A tyrosine on an exposed target loop lay at the heart of the site studied here, within reach of both antibody chains in the starting model. The target was a DUF6881 domain-containing protein from Moraxella, possibly a single domain of it, and the binder was an antibody Fv. All structures and binding outcomes described here came from computation, and none from experiment.

Target sequence: MRYIKTEWLHDDDDEFPSLYYSSFDDKGDEVQRIEVFTSGKILYADHTNQEGIDETWLYNTTIDDVLGCDDDNDEFINTEISQSEFDKLWQNPNNPKFKP

Starting design: VH: QVQLVESGGGLVKPGGSLRLSCAASGFTFSNAWMSWVRQAPGKGLEWVGRILTKSNSYTTDYAAPVKGRFTFSRDDSKNTLYLQMSSLKTEDTALYYCTTESILGGFPLRRYDYWGQGTLVTVSS VL: DIQMTQSPSSLSASVGDRVTITCRASQSVRYFLNWYQQKPGKAPKFLIYAAKRLAGGVPSRFRGSGSGTDFTLTISSLQPEDFATYYCQQTHSDVSTFGQGTKVEIK

Co-folded model of the target and the binder:
Amino acid sequence: MRYIKTEWLHDDDDEFPSLYYSSFDDKGDEVQRIEVFTSGKILYADHTNQEGIDETWLYNTTIDDVLGCDDDNDEFINTEISQSEFDKLWQNPNNPKFKP
Amino acid sequence: QVQLVESGGGLVKPGGSLRLSCAASGFTFSNAWMSWVRQAPGKGLEWVGRILTKSNSYTTDYAAPVKGRFTFSRDDSKNTLYLQMSSLKTEDTALYYCTTESILGGFPLRRYDYWGQGTLVTVSS
Amino acid sequence: DIQMTQSPSSLSASVGDRVTITCRASQSVRYFLNWYQQKPGKAPKFLIYAAKRLAGGVPSRFRGSGSGTDFTLTISSLQPEDFATYYCQQTHSDVSTFGQGTKVEIK
Repeated sequence: MRYIKTEWLHDDDDEFPSLYYSSFDDKGDEVQRIEVFTSGKILYADHTNQEGIDETWLYNTTIDDVLGCDDDNDEFINTEISQSEFDKLWQNPNNPKFKP
Repeated sequence: QVQLVESGGGLVKPGGSLRLSCAASGFTFSNAWMSWVRQAPGKGLEWVGRILTKSNSYTTDYAAPVKGRFTFSRDDSKNTLYLQMSSLKTEDTALYYCTTESILGGFPLRRYDYWGQGTLVTVSS
Repeated sequence: DIQMTQSPSSLSASVGDRVTITCRASQSVRYFLNWYQQKPGKAPKFLIYAAKRLAGGVPSRFRGSGSGTDFTLTISSLQPEDFATYYCQQTHSDVSTFGQGTKVEIK
């Protein structure tokens, strides 16, 4: 499992997430995602999210898609983080996907 | 300089088959998600489908009108995208573009930055 | 598949006019919406992504707005080079779809 924190640098209001976190399995497939908005809104996704029902779901992206994307405008800052740092955000009582 | 060149279009009768190719250069083809988009004469753009990379197990997604009749493939060693069409119908008549699909930040901010010139497929009796 | 419906199908306008084109999705696509400009005999030109972010080199007279199901492309002061057909495209679903297009013609 690898964990990536991504800062999305934009001047827009709360229409877009400003920060998101992804976990990836040993094949590089996204397993969990956290989207954080300036307002404090947070969206969570795992394999139980369904297109057309949930607001967000796991897309067909890999860790290579995140780290290797062509970012000509320097719009994104990627940082690899620890499992502990990711889990502090995922293991939240308000996260409907977290089951203690 | 990115370049995409489609080929293999032509006239075919309903029920027939045709294979389109898209030769790519100027970028790392094996890292790019690739798509086909078509445009019937005098009509709008219609997304046909996409094929992902080896790291994504070459996953494909197709628009409903072509699912089961069209098959995408790619040869990363030849920098070439393929579209195999079968059971062709007159409504498949269109100019077929291949495109790159840029993924920004790992989200479906799927920007279609580079397009070929298109290859014309005509399905007619 | 998600249906994208553009309005109007065509319009006539003069240089300097404000032009508004709408795009409606059959279900929410959040902010995953692109706009394209296409001139006759040419491949589409990428104009806007994420509903309202301009692609590089696109003039500031182009503006996108909306989220969810209802989106708008506005040209604040139409220029001679802006007479073209405009398409919206959703990319939220794995199966992407385009609107049918809006042709902007010279009056």

Numbering runs sequentially along each chain, without an antibody scheme. Binder residues are marked HC (heavy chain) or LC (light chain), and unmarked residues belong to the target. That tyrosine, Tyr59, shared the site with other aromatics, including Trp8, Phe16 and Phe76, and with many acidic side chains. Each design was compared with its parent, the best design up to that point.

The first design changed LC Arg30 in CDR-L1 and LC Lys52 in CDR-L2 to Ser. The arginine had formed a salt bridge with Glu35 and a hydrogen bond with Thr56, while the lysine had paired with Asp13 and rested against Phe16. The predicted effect was strongly negative, and no reliable pose emerged. Short, neutral serines probably could not replace long cations on this acidic surface.

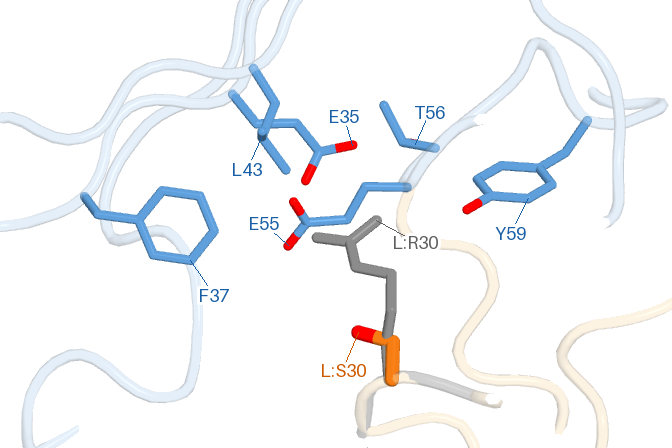
LC Arg30 to Ser near Glu35, Glu55 and Thr56, with the old side chain gray, the new one orange and target residues blue. In every panel, a dashed line is a polar contact in that particular model; some don't hold up in repeat predictions, and the text doesn't count them.

The next design combined HC Leu104 to Pro and HC Gly105 to Asp, in CDR-H3, with LC Phe32 to Tyr. The leucine had lain against Phe76, the glycine had grazed Tyr20, Cys69 and Phe76, and the phenylalanine had met Tyr59. This design underperformed in silico. HC Asp105 reached Tyr59, Asn60 and Thr61, but the proline made no lasting contact and LC Tyr32 only brushed Tyr59. The new polar bonds apparently did not repay the lost packing.

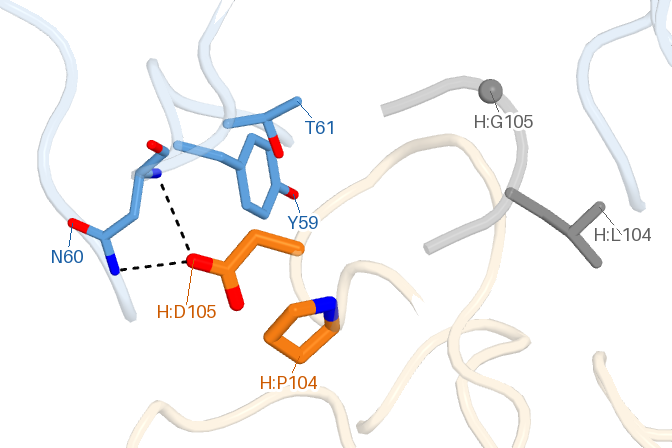
HC Gly105 to Asp and HC Leu104 to Pro, with Tyr59, Asn60 and Thr61.

HC Asn31 to Lys, HC Leu109 to Arg and LC His92 to Asn followed. HC Asn31 had no stable contact, the leucine had touched Trp8, and the histidine, in CDR-L3, had lain against Trp57 and Tyr59, hydrogen bonding to the latter. The design ranked better and became the parent. In a shifted pose, HC Arg109 met Cys69 and Phe76, LC Asn92 kept the Tyr59 bond, and HC Ser55 gained Thr62 and Asp64, while HC Lys31 stayed unengaged. Added positive charge plausibly suited the acidic target, although no mutation was tested alone.

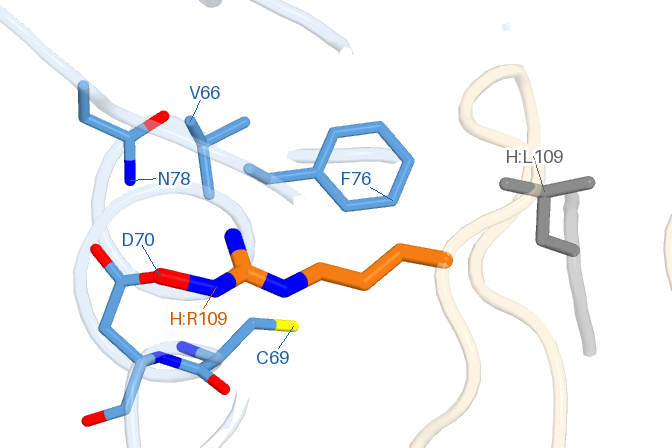
HC Leu109 to Arg, with Cys69, Asp70 and Phe76.

In this parent, HC Gly106 was changed to Lys and LC Arg53 to Pro. The glycine backbone had bonded to Arg33, and the arginine had lain along Trp8 and His10 while pairing with Asp12 and Glu75. The result was a far poorer predicted binder, with no dependable pose. Proline could not supply those salt bridges, and a side chain at HC position 106 may have crowded the loop.

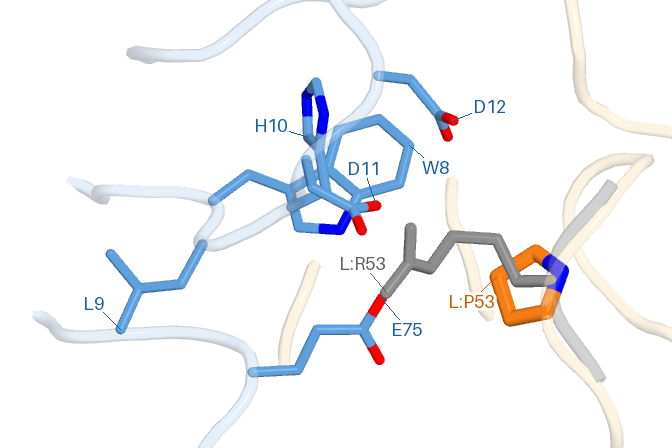
LC Arg53 to Pro, with Trp8, His10, Asp12 and Glu75.

Another design carried HC Ser55 to Asp, HC Asn56 to Val and HC Pro108 to Leu. In CDR-H2, the serine had hydrogen bonded to Thr62, and the asparagine to Asp65 and the Asn60 backbone. The proline had nestled among Trp8, Tyr20 and Phe76. The modelled interaction became much weaker, and the pose was uncertain. Likely causes included an acid placed beside Asp64, valine's lack of polar atoms and a loosened CDR-H3.

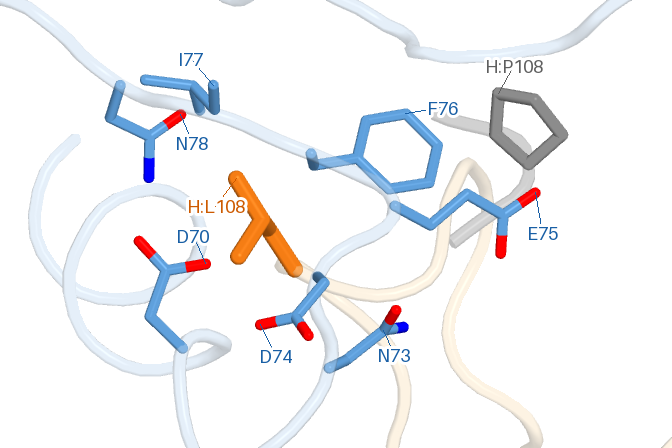
HC Pro108 to Leu, with Asp74, Glu75 and Phe76.

HC Gly105 to Thr was then paired with LC Arg30 to Phe. The glycine backbone had bonded to Thr61, and the arginine had linked Glu35, Thr56, Tyr59 and the Glu55 backbone. The pair ranked far worse and gave no credible pose. An aromatic ring offers neither the charge nor the hydrogen bond donors of arginine, and branched threonine may have restricted the loop.

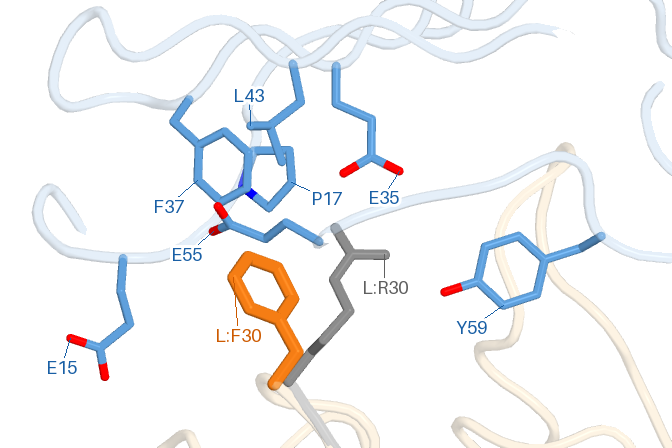
LC Arg30 to Phe, with Glu35, Phe37, Glu55 and Tyr59.

The following design made the mutations HC Ser55 to Phe, HC Asn56 to Ser and HC Tyr112 to Thr. The first two positions had bonded to Thr62, Asn60 and Asp65, whereas the tyrosine had no persistent partner. It underperformed by a wide margin in silico. HC Phe55 leaned on Thr62 and Asp64 without a hydrogen bond, HC Ser56 scarcely reached the target, and HC Thr112 made no lasting contact. HC Arg109 also left Phe76. This polar patch seemed to need hydrogen bonds more than bulk.

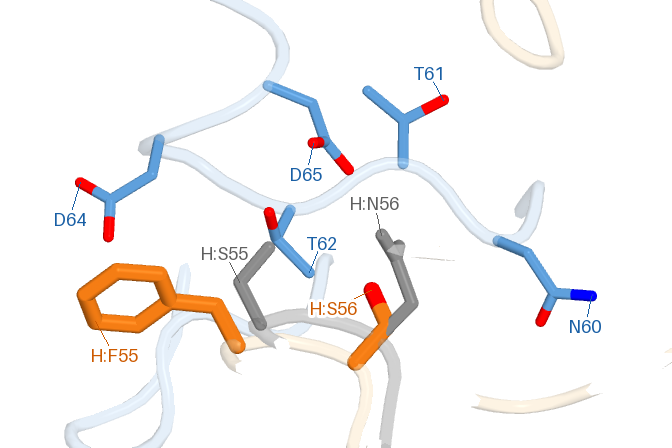
HC Ser55 to Phe and HC Asn56 to Ser, with Asn60, Thr62, Asp64 and Asp65.

HC Tyr112 to Phe was combined with LC Arg30 to Asn and LC Ala50 to Ile. The tyrosine had been unengaged, the arginine had held its network around Glu35, and the alanine had sat against Trp8. The predicted effect was heavily negative, leaving the pose unresolved. Asparagine, though polar, probably lacked the necessary reach and charge, and isoleucine may have been too large beside Trp8.

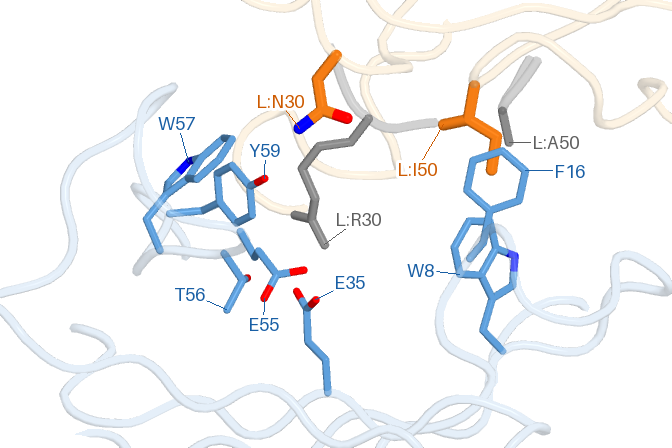
LC Arg30 to Asn and LC Ala50 to Ile, with Trp8, Phe16, Glu35 and Thr56.

Next came HC Arg50 to Tyr and LC Asp94 to Phe. The arginine had only skimmed Asn60, while the aspartate had hydrogen bonded to it but sat near the like-charged Glu51. This was a much poorer predicted binder. LC Phe94 lay against Tyr59 and Asn60, HC Tyr50 found no stable partner, and HC Ser55 lost its bond to Thr62. Any relief from repulsion may have been outweighed by the lost hydrogen bonds.

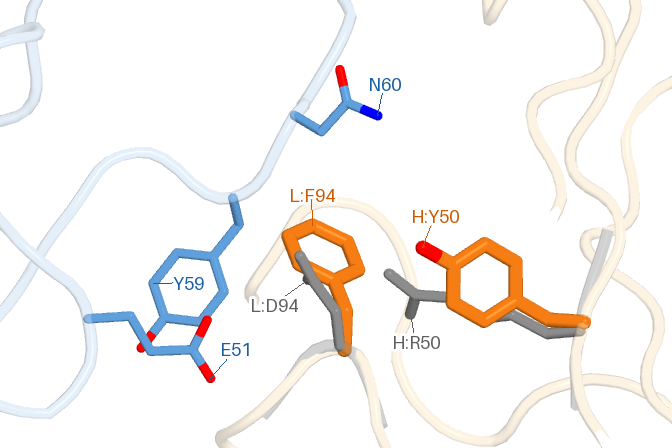
LC Asp94 to Phe and HC Arg50 to Tyr, with Glu51, Tyr59 and Asn60.

A further design changed HC Gly106, whose backbone had bonded to Arg33, to Leu, and the unengaged HC Tyr112 to Met. The modelled interaction weakened sharply, and no trustworthy pose remained. Since the tyrosine had no contact to lose, the glycine was the likelier cause, perhaps because the loop needed its small size or flexibility.

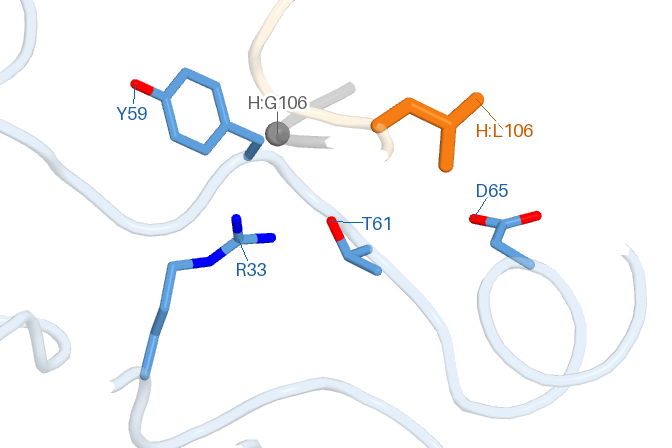
HC Gly106 to Leu, with Arg33, Tyr59 and Thr61.

HC Gly105 and HC Arg109 were each changed to Pro, together with LC Lys52 to Tyr. The glycine had bonded to Thr61, the arginine had touched Cys69 and Phe76, and the lysine had lain on Phe16, paired in this parent with Glu15. The design ranked far worse and could not be placed with confidence. The prolines may have distorted CDR-H3, while positive charge was lost from both chains.

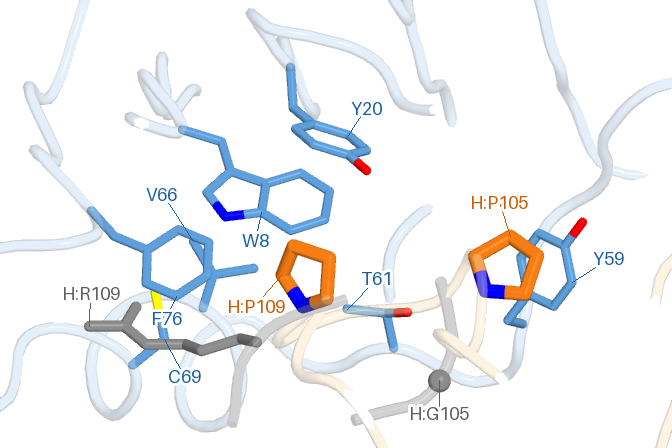
HC Arg109 to Pro and HC Gly105 to Pro, with Thr61, Cys69 and Phe76.

HC Leu52 to Asn was tested with LC Tyr31 to Ile. The leucine had been marginal at Asn60, but the tyrosine had rested on Phe16 and Pro17 and hydrogen bonded to Tyr20. The predicted effect was markedly negative, with no convincing pose. Loss of the tyrosine's ring and hydroxyl was the more plausible explanation.

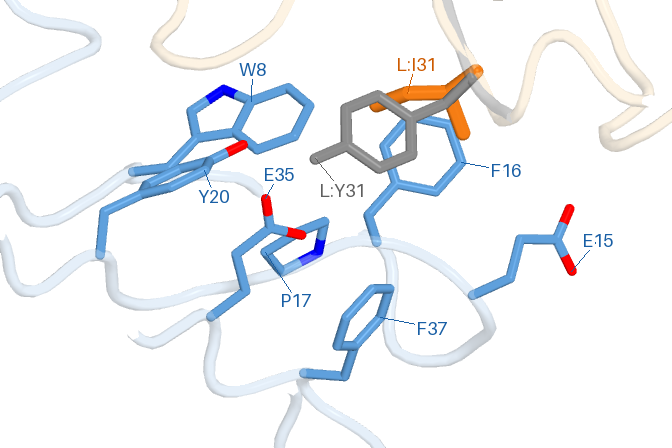
LC Tyr31 to Ile, with Phe16, Pro17 and Tyr20.

Another combination was HC Gly106 to Glu, HC Phe107 to Leu and LC Phe32 to Gln. The glycine had bonded to Arg33, HC Phe107 had sat among Thr6, Tyr20, Arg33, Thr61 and Val66, and LC Phe32 had met Tyr59. It badly underperformed the parent in silico, and its pose was undetermined. Basic, hydrophobic and acidic replacements of HC Gly106 had now all accompanied large losses, suggesting little tolerance for a side chain, though reduced aromatic packing may also have mattered.

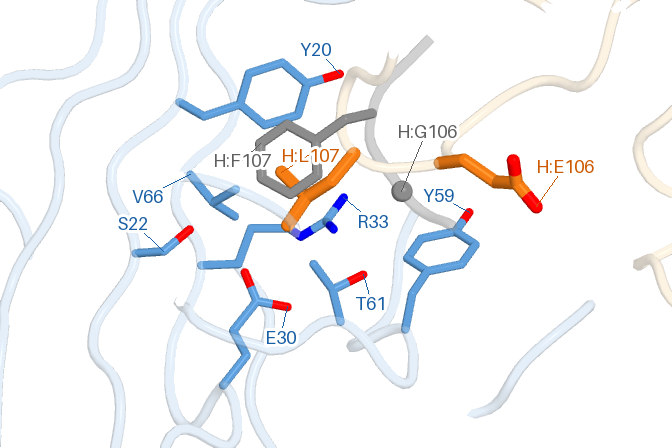
HC Phe107 to Leu and HC Gly106 to Glu, with Tyr20, Arg33, Thr61 and Val66.

HC Gly105 to Pro and HC Arg109 to Pro, at the positions touching Thr61, Cys69 and Phe76, were also combined with LC Asn92 to Phe. The asparagine had contacted Trp57 and bonded to Tyr59. The modelled interaction was much weaker. Neither proline held the target, HC Phe107 lost Thr61, and LC Phe92 lay against Gly52 and Trp57 without the Tyr59 bond. A large loss in both designs containing these prolines pointed to the pair as a likely cause.

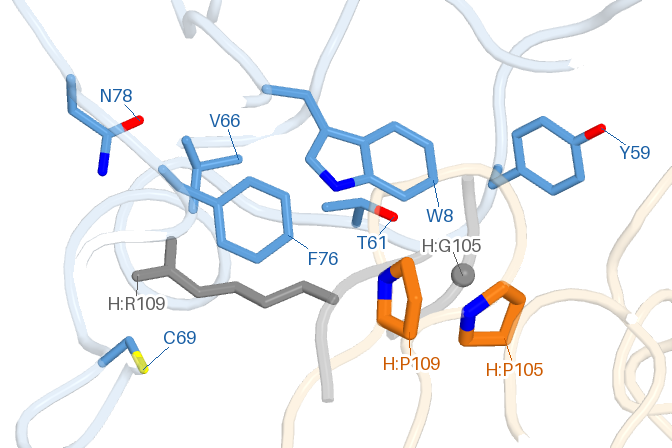
HC Gly105 to Pro and HC Arg109 to Pro, with Thr61, Val66, Cys69 and Phe76.

HC Phe107 to Lys was joined with LC Asp94 to Asn. The phenylalanine had occupied the patch around Tyr20 and Arg33, and the aspartate had bonded to Asn60 close to Glu51. This design outperformed the parent in silico and replaced it. HC Lys107 lay along Thr6, Tyr20 and Phe76, despite the nearby positive Arg33. LC Asn94 kept the Asn60 bond, touched Trp57 and made a backbone hydrogen bond with Glu51. HC Ile103 gained Tyr59, and HC Gly106 took over the Thr61 bond from HC Gly105. Removing repulsion while keeping polarity probably helped, as might the added cation, but their contributions were not separated.

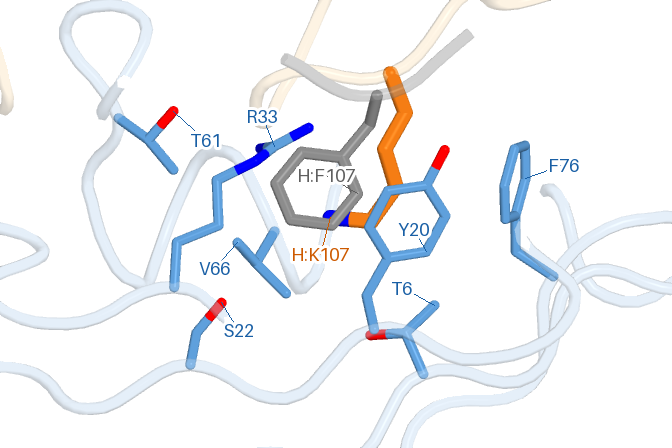
HC Phe107 to Lys, with Thr6, Tyr20, Arg33 and Phe76.

This was the best design overall, a far better predicted binder than the start, with a confidently modelled interface. It carried HC Asn31 to Lys, HC Phe107 to Lys, HC Leu109 to Arg, LC His92 to Asn and LC Asp94 to Asn.

Final design: VH: QVQLVESGGGLVKPGGSLRLSCAASGFTFSKAWMSWVRQAPGKGLEWVGRILTKSNSYTTDYAAPVKGRFTFSRDDSKNTLYLQMSSLKTEDTALYYCTTESILGGKPRRRYDYWGQGTLVTVSS VL: DIQMTQSPSSLSASVGDRVTITCRASQSVRYFLNWYQQKPGKAPKFLIYAAKRLAGGVPSRFRGSGSGTDFTLTISSLQPEDFATYYCQQTNSNVSTFGQGTKVEIK

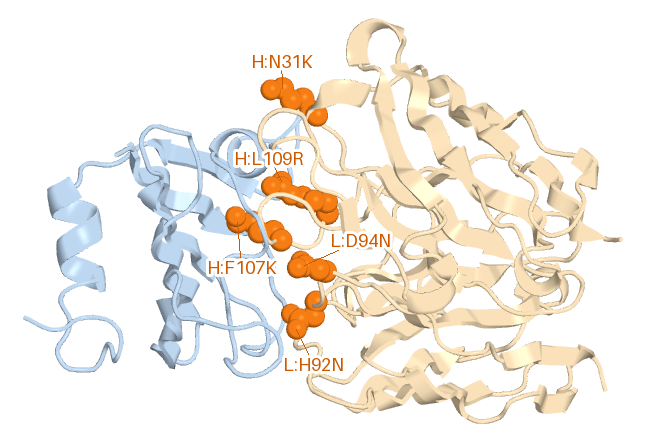
The final complex, with the target pale blue, the binder pale orange and side chains differing from the start as orange spheres.

Because mutations always came in groups, preferences at single positions remain inferences. The predictions favored long cations facing the target's acids: LC Arg30 at Glu35, LC Lys52 at Asp13 or Glu15, LC Arg53 at Asp12 and Glu75, and, in the final model, HC Arg109 at Asp72 and HC Arg111 at Asp74. They favored aromatic packing by LC Tyr31 on Phe16 and LC Phe32 on Tyr59, while HC position 107 accepted a lysine along Tyr20. Neutral hydrogen-bonding side chains suited HC positions 55 and 56, facing Thr62 and Asp65, and LC positions 92 and 94, facing Tyr59 and Asn60. The predictions also favored keeping HC Gly105 and HC Gly106, and avoiding new prolines in CDR-H3, acids beside target acids, and hydrophobic bulk in place of salt bridges or hydrogen bonds.